# Mutating a minibinder against gamma-glutamylcyclotransferase

The target is gamma-glutamylcyclotransferase from *Acuticoccus*.

Target sequence: MTFSVFGYGSLVNRNTLPPHVSAEPVSLKGWRRAWRASSVAHAGGVCALSVVPGDDTIEGLLVTFDDDYRPVIDAREYRYDALAAEALGAGALIFRANAEADRFGDAGNPVHLSYVDVVIQGFLREFGEAGVERFMATTDGWHVPILDDRAAPRYPRAQQLTENERDLSDRMLRMVDATFMSTDEALP

Starting binder: DDDDDDLDDDEVEALFLKLMKVVTKRMASMKNEDEVEKYFKQVANKIDNPKLRKKFEKFMEERLP

Predicted starting complex, target first:
């Protein structure tokens, strides 16, 4: 038996995936991405991607897992609720921040640049540069500060970036007027 | 008894998946990240097989979305 997850953030990057049966690029109508999966810690917190209902179509990766991996996925998505994504097939799931986590990040719960880089790399590889542009355009919350952690990446599945990938990420973040924190400004 | 040290990768994976069923059910009842981290360390300390312990410890580090 299997189940499927619609990945819309780090799960779009195949290098972050646990063992899986298949992974296929797809789109899903009725959602936007948002920087709205925040930790509850006062300091040293993190903000990850979530989804919100909206009049958009978002691209992602439909990843199919053996049912034995459901606990592994549930633990990875600890701060999320599993919702049905029936348009993608019976048993397809989309994870959305639970009530405790569902808020925009802030300076105490910033987005980590190493995480953004992983997501952008994934979208580039699956959908090309135009796909990265659509990722940026269908994601809310670019006002949330981004912690520049590239010198010592804090995201556990951080990826090596090519120069082109780094330049692309930088260009896209400039286009949305992202603001950055240094690690001196963030608590440890 | 010492056959735990000779488990192949498929056997380790099967034990990991069984372990994760228990771990995930227990963590669903926890209120905060500090409780989860403490619990994960307790679980890791009780794992005798070194391959399984290393795999679980790596998962602890990679648990973020």
């Amino acid at each position: 038996m299997t189940f499927s997850v619609f990945g819309y953030g780090s799960l779009v990057n195949r290098n972050t995936l646990p063992p899986h049966v298949s992974a296929e690029p797809v789109s899903l109508k009725g959602w936007r991405r948002a920087w709205r999966a925040s930790s509850v810690a006062h300091a040293g917190g993190v903000c990850a991607l979530s989804v919100v209902p909206g009049d958009d179509t978002i691209e992602g990766l439909l990843v199919t897992f053996d049912d034995d991996y459901r606990p592994v996925i549930d633990a990875r998505e600890y701060r999320y609720d599993a919702l049905a994504a029936e348009a993608l097939g019976a048993g397809a799931l989309i994870f959305r921040a639970n009530a405790e986590a569902d808020r925009f990040g802030d300076a105490g719960n910033p987005v980590h640049l190493s995480y953004v880089d992983v997501v952008i790399q994934g979208f580039l590889r699956e959908f090309g540069e135009a796909g990265v542009e659509r990722f940026m355009a269908t994601t809310d919350g670019w006002h949330v500060p981004i912690l520049d952690d590239r010198a010592a990446p804090r995201y556990p599945r951080a990826q090596q970036l090519t120069e082109n990938e780094r330049d692309l990420s930088d260009r896209m973040l400039r286009m949305v007027d992202a603001t950055f924190m240094s690690t001196d400004e963030a608590l440890p | 008894d010492d056959d735990d040290d000779d488990l192949d990768d498929d056997e380790v994976e099967a034990l990991f998946l069984k372990l994760m069923k228990v771990v995930t059910k227990r963590m669903a009842s926890m209120k905060n990240e500090d409780e989860v981290e403490k619990y994960f360390k307790q679980v890791a300390n009780k794992i005798d097989n070194p391959k399984l312990r290393k795999k679980f410890e790596k998962f602890m580090e990679e648990r973020l979305p």

Nothing here has been measured: all structures and effects on binding are computed predictions.

## Round 1

The binder with Phe59Leu + Glu61Lys + Arg63His + Pro65Glu should bind far less avidly than the starting parent sequence. In the parent, Phe59 rests on target Val72 and Ala75, Arg63 meets Ala75, and the Pro65 backbone hydrogen-bonds to target Tyr155 and Arg157. The variant cannot be placed reliably, so the cause is unclear.

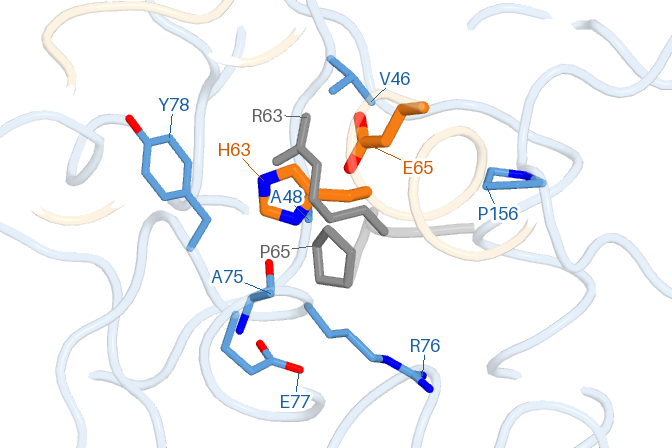
Pro65Glu and Arg63His overlaid on the parent pose near target Ala48, Ala75 and Pro156, with old side chains gray, new ones orange and target residues blue. The close-ups each come from a single predicted structure, whose polar contacts are dashed; the text counts only contacts that most of the models share.

## Round 2

Glu33Asp is predicted to strengthen the interaction and is carried forward. This helix 2 residue keeps its salt bridge to target Arg79, adding hydrogen bonds to Ser39 and Tyr78 and packing against His42 and Tyr78. The shorter side chain probably seats its carboxylate better among these polar groups, outweighing the lost backbone bond from binder Met30 to target Tyr78.

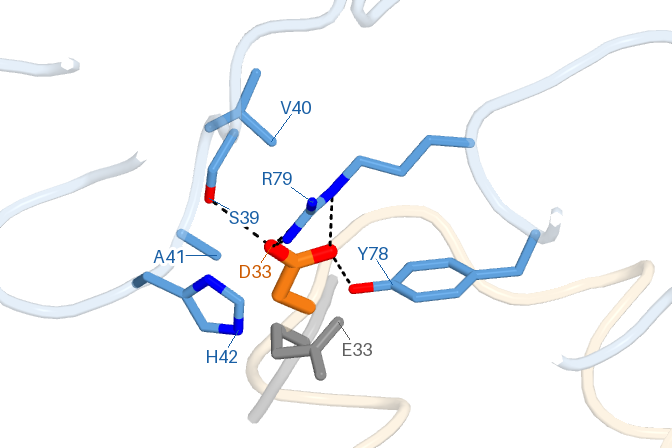
Glu33Asp beside target Ser39, His42, Tyr78 and Arg79.

## Round 3

The modelled effect of Phe16Tyr, judged against the parent sequence, is a reduction in binding. Both rings lie against target Val72, and binder Asp33 even gains a hydrogen bond, so the contacts offer no explanation. The added hydroxyl may be costly to bury.

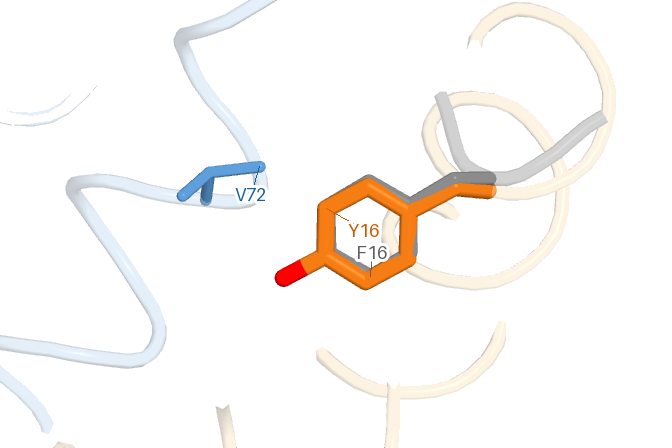
Phe16Tyr beside target Val72.

## Round 4

Adding Asp1Ser + Leu17Thr + Glu61Tyr should make binding much weaker. In helix 1, Leu17 spans target Asp68 and Tyr69, whereas threonine reaches only Tyr69, and binder Glu13 loses its hydrogen bond to that tyrosine. Tyr61 gains packing on target Pro156 and position 1 has no lasting contact, which makes helix 1 the likelier source of the loss.

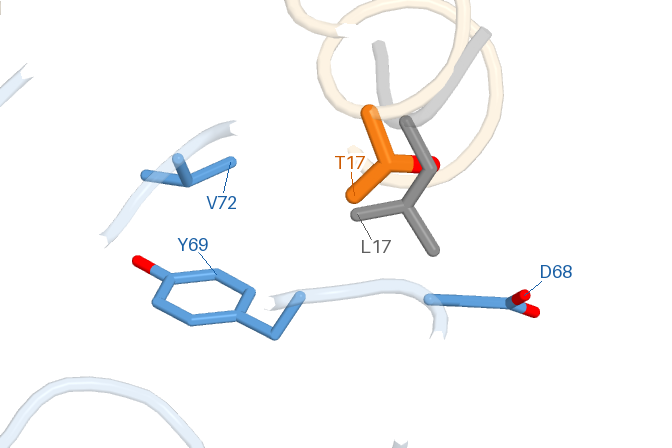
Leu17Thr beside target Asp68, Tyr69 and Val72.

## Round 5

On this prediction, Leu17Thr alone would make binding much weaker. No dependable pose emerges, but this mutation evidently suffices for a large loss. Short, polar threonine probably cannot replace leucine's nonpolar packing across target Asp68 and Tyr69.

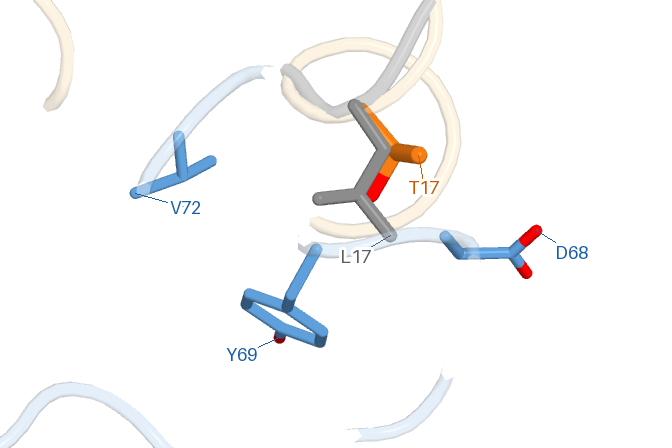
Leu17Thr overlaid on the parent pose near target Asp68 and Tyr69.

## Round 6

Consider Thr24Ser + Asp34Glu + Glu61Tyr. Predicted affinity is raised, and this becomes the parent sequence. Ser24 still touches target Pro71 but gives up threonine's hydrogen bond to it and the contact with target Asp74. Glu34 has no stable partner. Binder Tyr61, Met20 and Phe59 gain packing on target Pro156, Pro71 and Arg76, respectively. That may offset the lost hydrogen bonds, including ones from binder Glu13 and Asp33, though no single mutation can be credited.

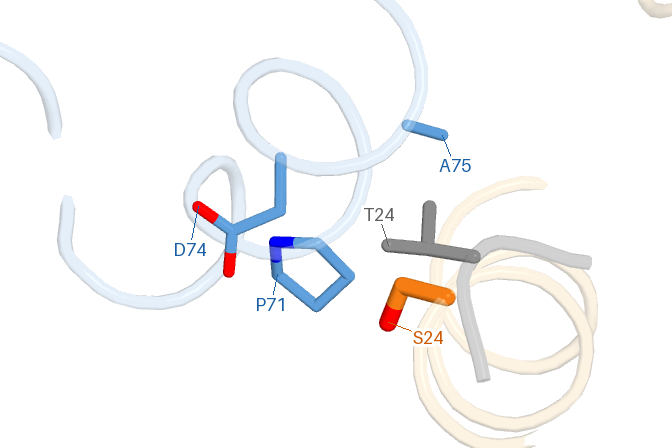
Thr24Ser beside target Pro71, Asp74 and Ala75.

## Round 7

The binder with Lys31Arg + Phe59His + Pro65Ile is expected to bind less avidly than the parent sequence. The pose moves, and Arg31 forms a salt bridge with target Glu100. However, His59 only grazes target Val72, where phenylalanine covers Val72, Ala75 and Arg76. Ile65 trades proline's contacts, including backbone bonds to target Ser10, Tyr155 and Arg157, for packing on Val46 and Arg79. The C-terminal losses seem to dominate.

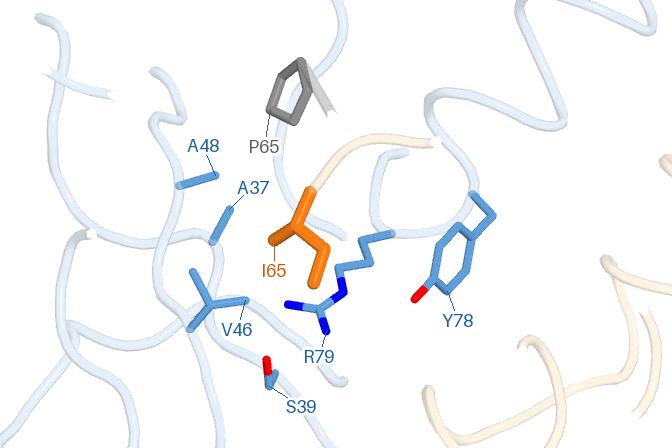
Pro65Ile near target Val46 and Arg79, with the parent overlaid on the new pose.

## Round 8

Phe59Tyr + Glu62Leu + Leu64Asn + Pro65Gln weakens the computed interaction. In an altered pose, Tyr59 retains only target Val72, and binder positions 62 and 64 lose both their packing on target Pro156 and their backbone bonds to Arg157. New hydrogen bonds from Gln65 to target Arg76 and Glu77 apparently do not compensate.

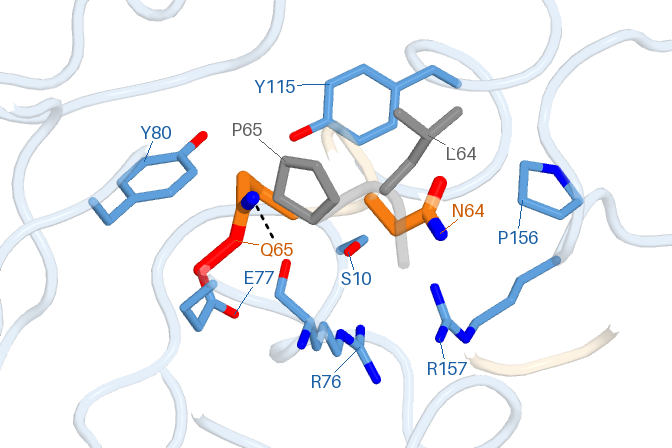
Pro65Gln and Leu64Asn near target Ser10, Glu77 and Arg157.

## Round 9

The predicted effect of Phe16Ile + Lys21Ala + Val36Leu is a large reduction in binding. The original residues contact target Val72, Pro71 and Tyr78, respectively. Reshaping them together may spoil the fit of helices 1 and 2, but the variant's pose is too uncertain to tell.

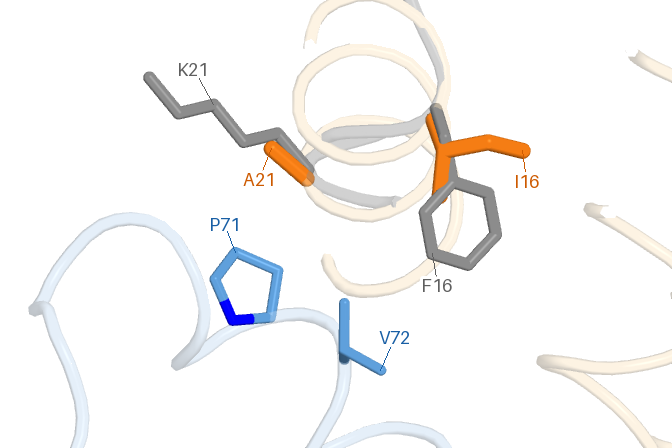
Lys21Ala and Phe16Ile overlaid on the parent pose near target Pro71 and Val72.

## Round 10

Adding Phe16Leu + Asn32Arg + Arg63Tyr is expected to make binding weaker. Leu16 loses phenylalanine's hold on target Val72, perhaps for lack of reach, and Arg32 merely brushes target Arg79. Position 63 moves from target Arg76 to Tyr78, while binder Phe59 and Tyr61 release target Arg76 and Pro156.

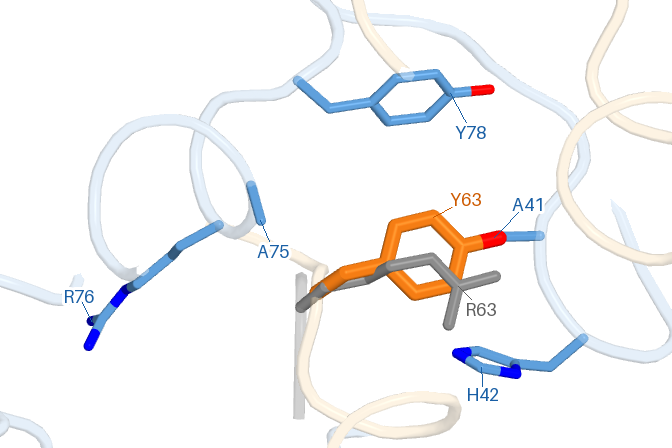
Arg63Tyr beside target Arg76 and Tyr78.

## Round 11

On this prediction, Leu17Thr would make binding much weaker than in the current parent sequence. Threonine keeps target Tyr69 but loses Asp68, as in round 4. Binder Asp33 regains its hydrogen bond to target Tyr78 without rescuing the design, again suggesting that leucine's reach matters.

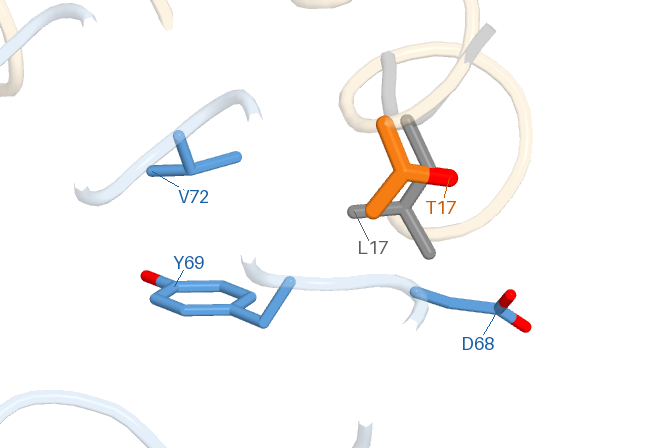
Leu17Thr beside target Asp68, Tyr69 and Val72.

## Round 12

Consider Phe16Leu + Ser24Val + Val36Tyr. Relative to the parent sequence, modelled affinity is sharply lowered. The parent's contacts with target Val72, Pro71 and Tyr78 are all at stake. Bulkier residues at binder positions 24 and 36 could crowd the interface, although no trustworthy pose is available to check.

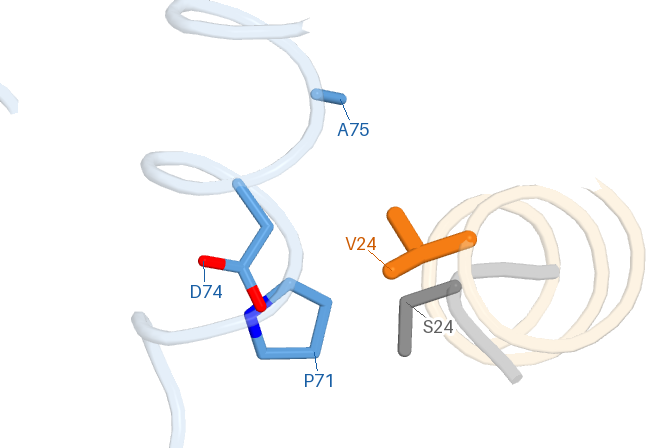
Ser24Val near target Pro71, Asp74 and Ala75.

## Round 13

The binder with Met20Gln + Met27Trp + Val36Ile + Pro65Gln is predicted to bind far less avidly. In the parent, Met20 covers target Pro71 and Val72, and Met27 covers target Ala75 and Tyr78. This largely nonpolar surface may suit flexible methionines better than a polar amide or a bulky indole. The variant's placement is unresolved, however, and any of the mutations could contribute.

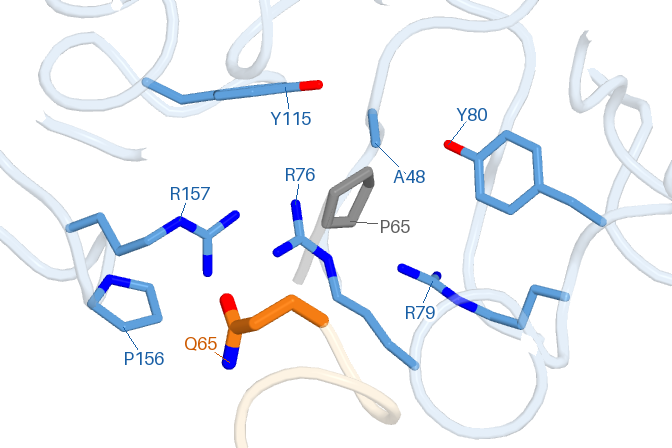
Pro65Gln overlaid on the parent pose near target Ala48, Tyr80 and Arg157.

## Round 14

Leu17Phe + Phe59Leu + Glu62Gln + Arg63Leu weakens the predicted interaction. Phe17 preserves leucine's contacts, Gln62 hydrogen-bonds to target Arg157, and Leu63 touches target Ala75 as well as Arg76. Yet the binder repositions, Leu59 scarcely reaches target Val72, and binder Met20, Leu64 and Pro65 each shed packing. Losing the ring at position 59 is a plausible contributor.

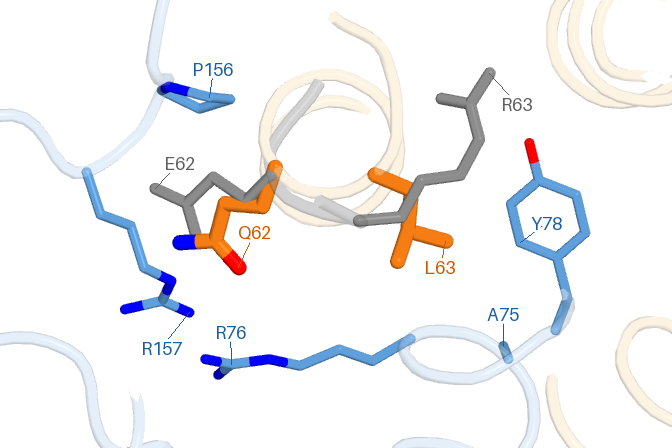
Arg63Leu and Glu62Gln beside target Ala75, Arg76 and Arg157.

## Round 15

The computed effect of Leu17Met + Val36Lys + Glu62Leu is a large reduction in binding. The binder settles differently, with Met17 exchanging target Asp68 for Val72 and Lys36 still against target Tyr78. Leu62 loses glutamate's contacts with target Pro156 and Arg157. Disturbing helix 1 and the C-terminal region together probably outweighs binder Asp33's new bonds to target Asn98 and Glu100.

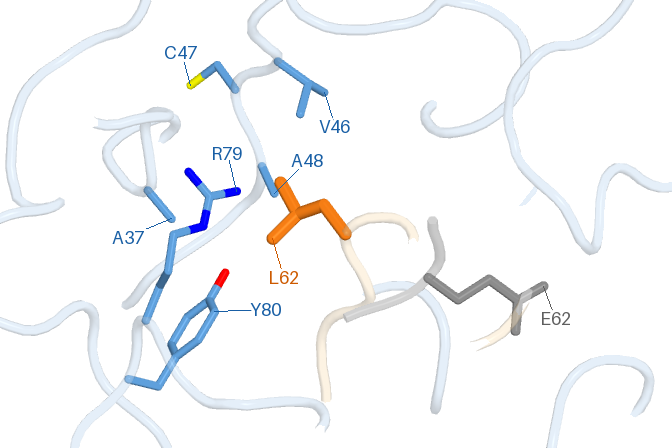
Glu62Leu with target Val46, Ala48 and Tyr80, the parent overlaid on the new pose.

## Round 16

Adding Asn32His should leave predicted binding about the same, and the parent sequence stays. Asn32, in a binder loop, only skims target Glu100, and histidine finds no lasting partner, so little appears to depend on this contact.

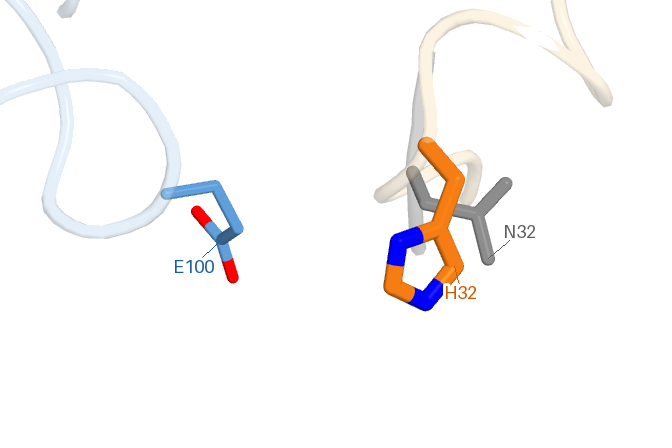
Asn32His near target Glu100.

## Round 17

On this prediction, Asn32Ser + Lys54Ala + Arg63Leu + Leu64Phe would make binding stronger, and the mutations are kept. Leu63 retains target Arg76 and adds Tyr78. Phe64 exchanges target Tyr155 for Val46 while preserving the Pro156 contact and the backbone bond to Arg157. Ser32 and Ala54 make no persistent target contact, so broader hydrophobic packing at binder positions 63 and 64 is the likely, though not isolated, cause.

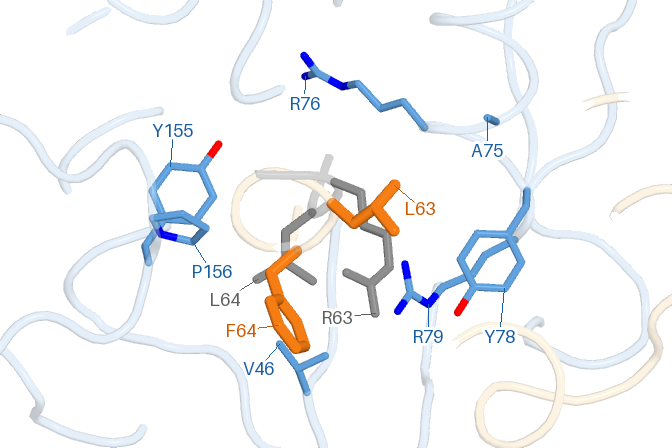
Leu64Phe and Arg63Leu beside target Val46, Arg76, Tyr78 and Pro156.

## Final design

The best design carries Thr24Ser + Asn32Ser + Glu33Asp + Asp34Glu + Lys54Ala + Glu61Tyr + Arg63Leu + Leu64Phe. It is predicted to bind far better than the start, with a confidently modelled interface.

Final sequence: DDDDDDLDDDEVEALFLKLMKVVSKRMASMKSDEEVEKYFKQVANKIDNPKLRAKFEKFMYELFP

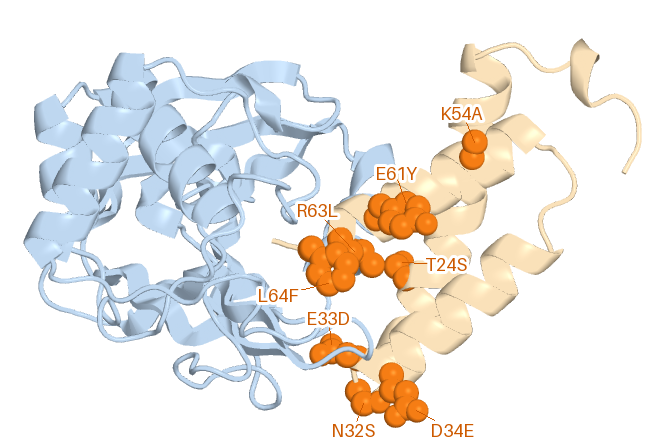
The final complex, with the target pale blue, the binder pale orange and mutated side chains as orange spheres.

## What the target wants

The predictions favor nonpolar side chains along the target surface from Asp68 to Tyr78, supplied by binder Phe16, Leu17, Met20, Met27, Val36, Phe59 and Leu63. At binder position 33 they prefer the shorter acid, aspartate, which pairs with target Arg79 and hydrogen-bonds nearby. They also favor a C-terminus in which Glu62, Phe64 and Pro65 offer backbone bonds to target Tyr155 or Arg157 while packing around Val46, Ala48 and Pro156.

The clearest things to avoid in the binder are threonine at 17 and tyrosine at 16, each tested alone. Every variant replacing Phe59, Val36, Glu62 or Pro65 also lowers predicted binding, although always alongside other mutations. An extra hydrogen bond or salt bridge does not appear to repay the loss of this packing.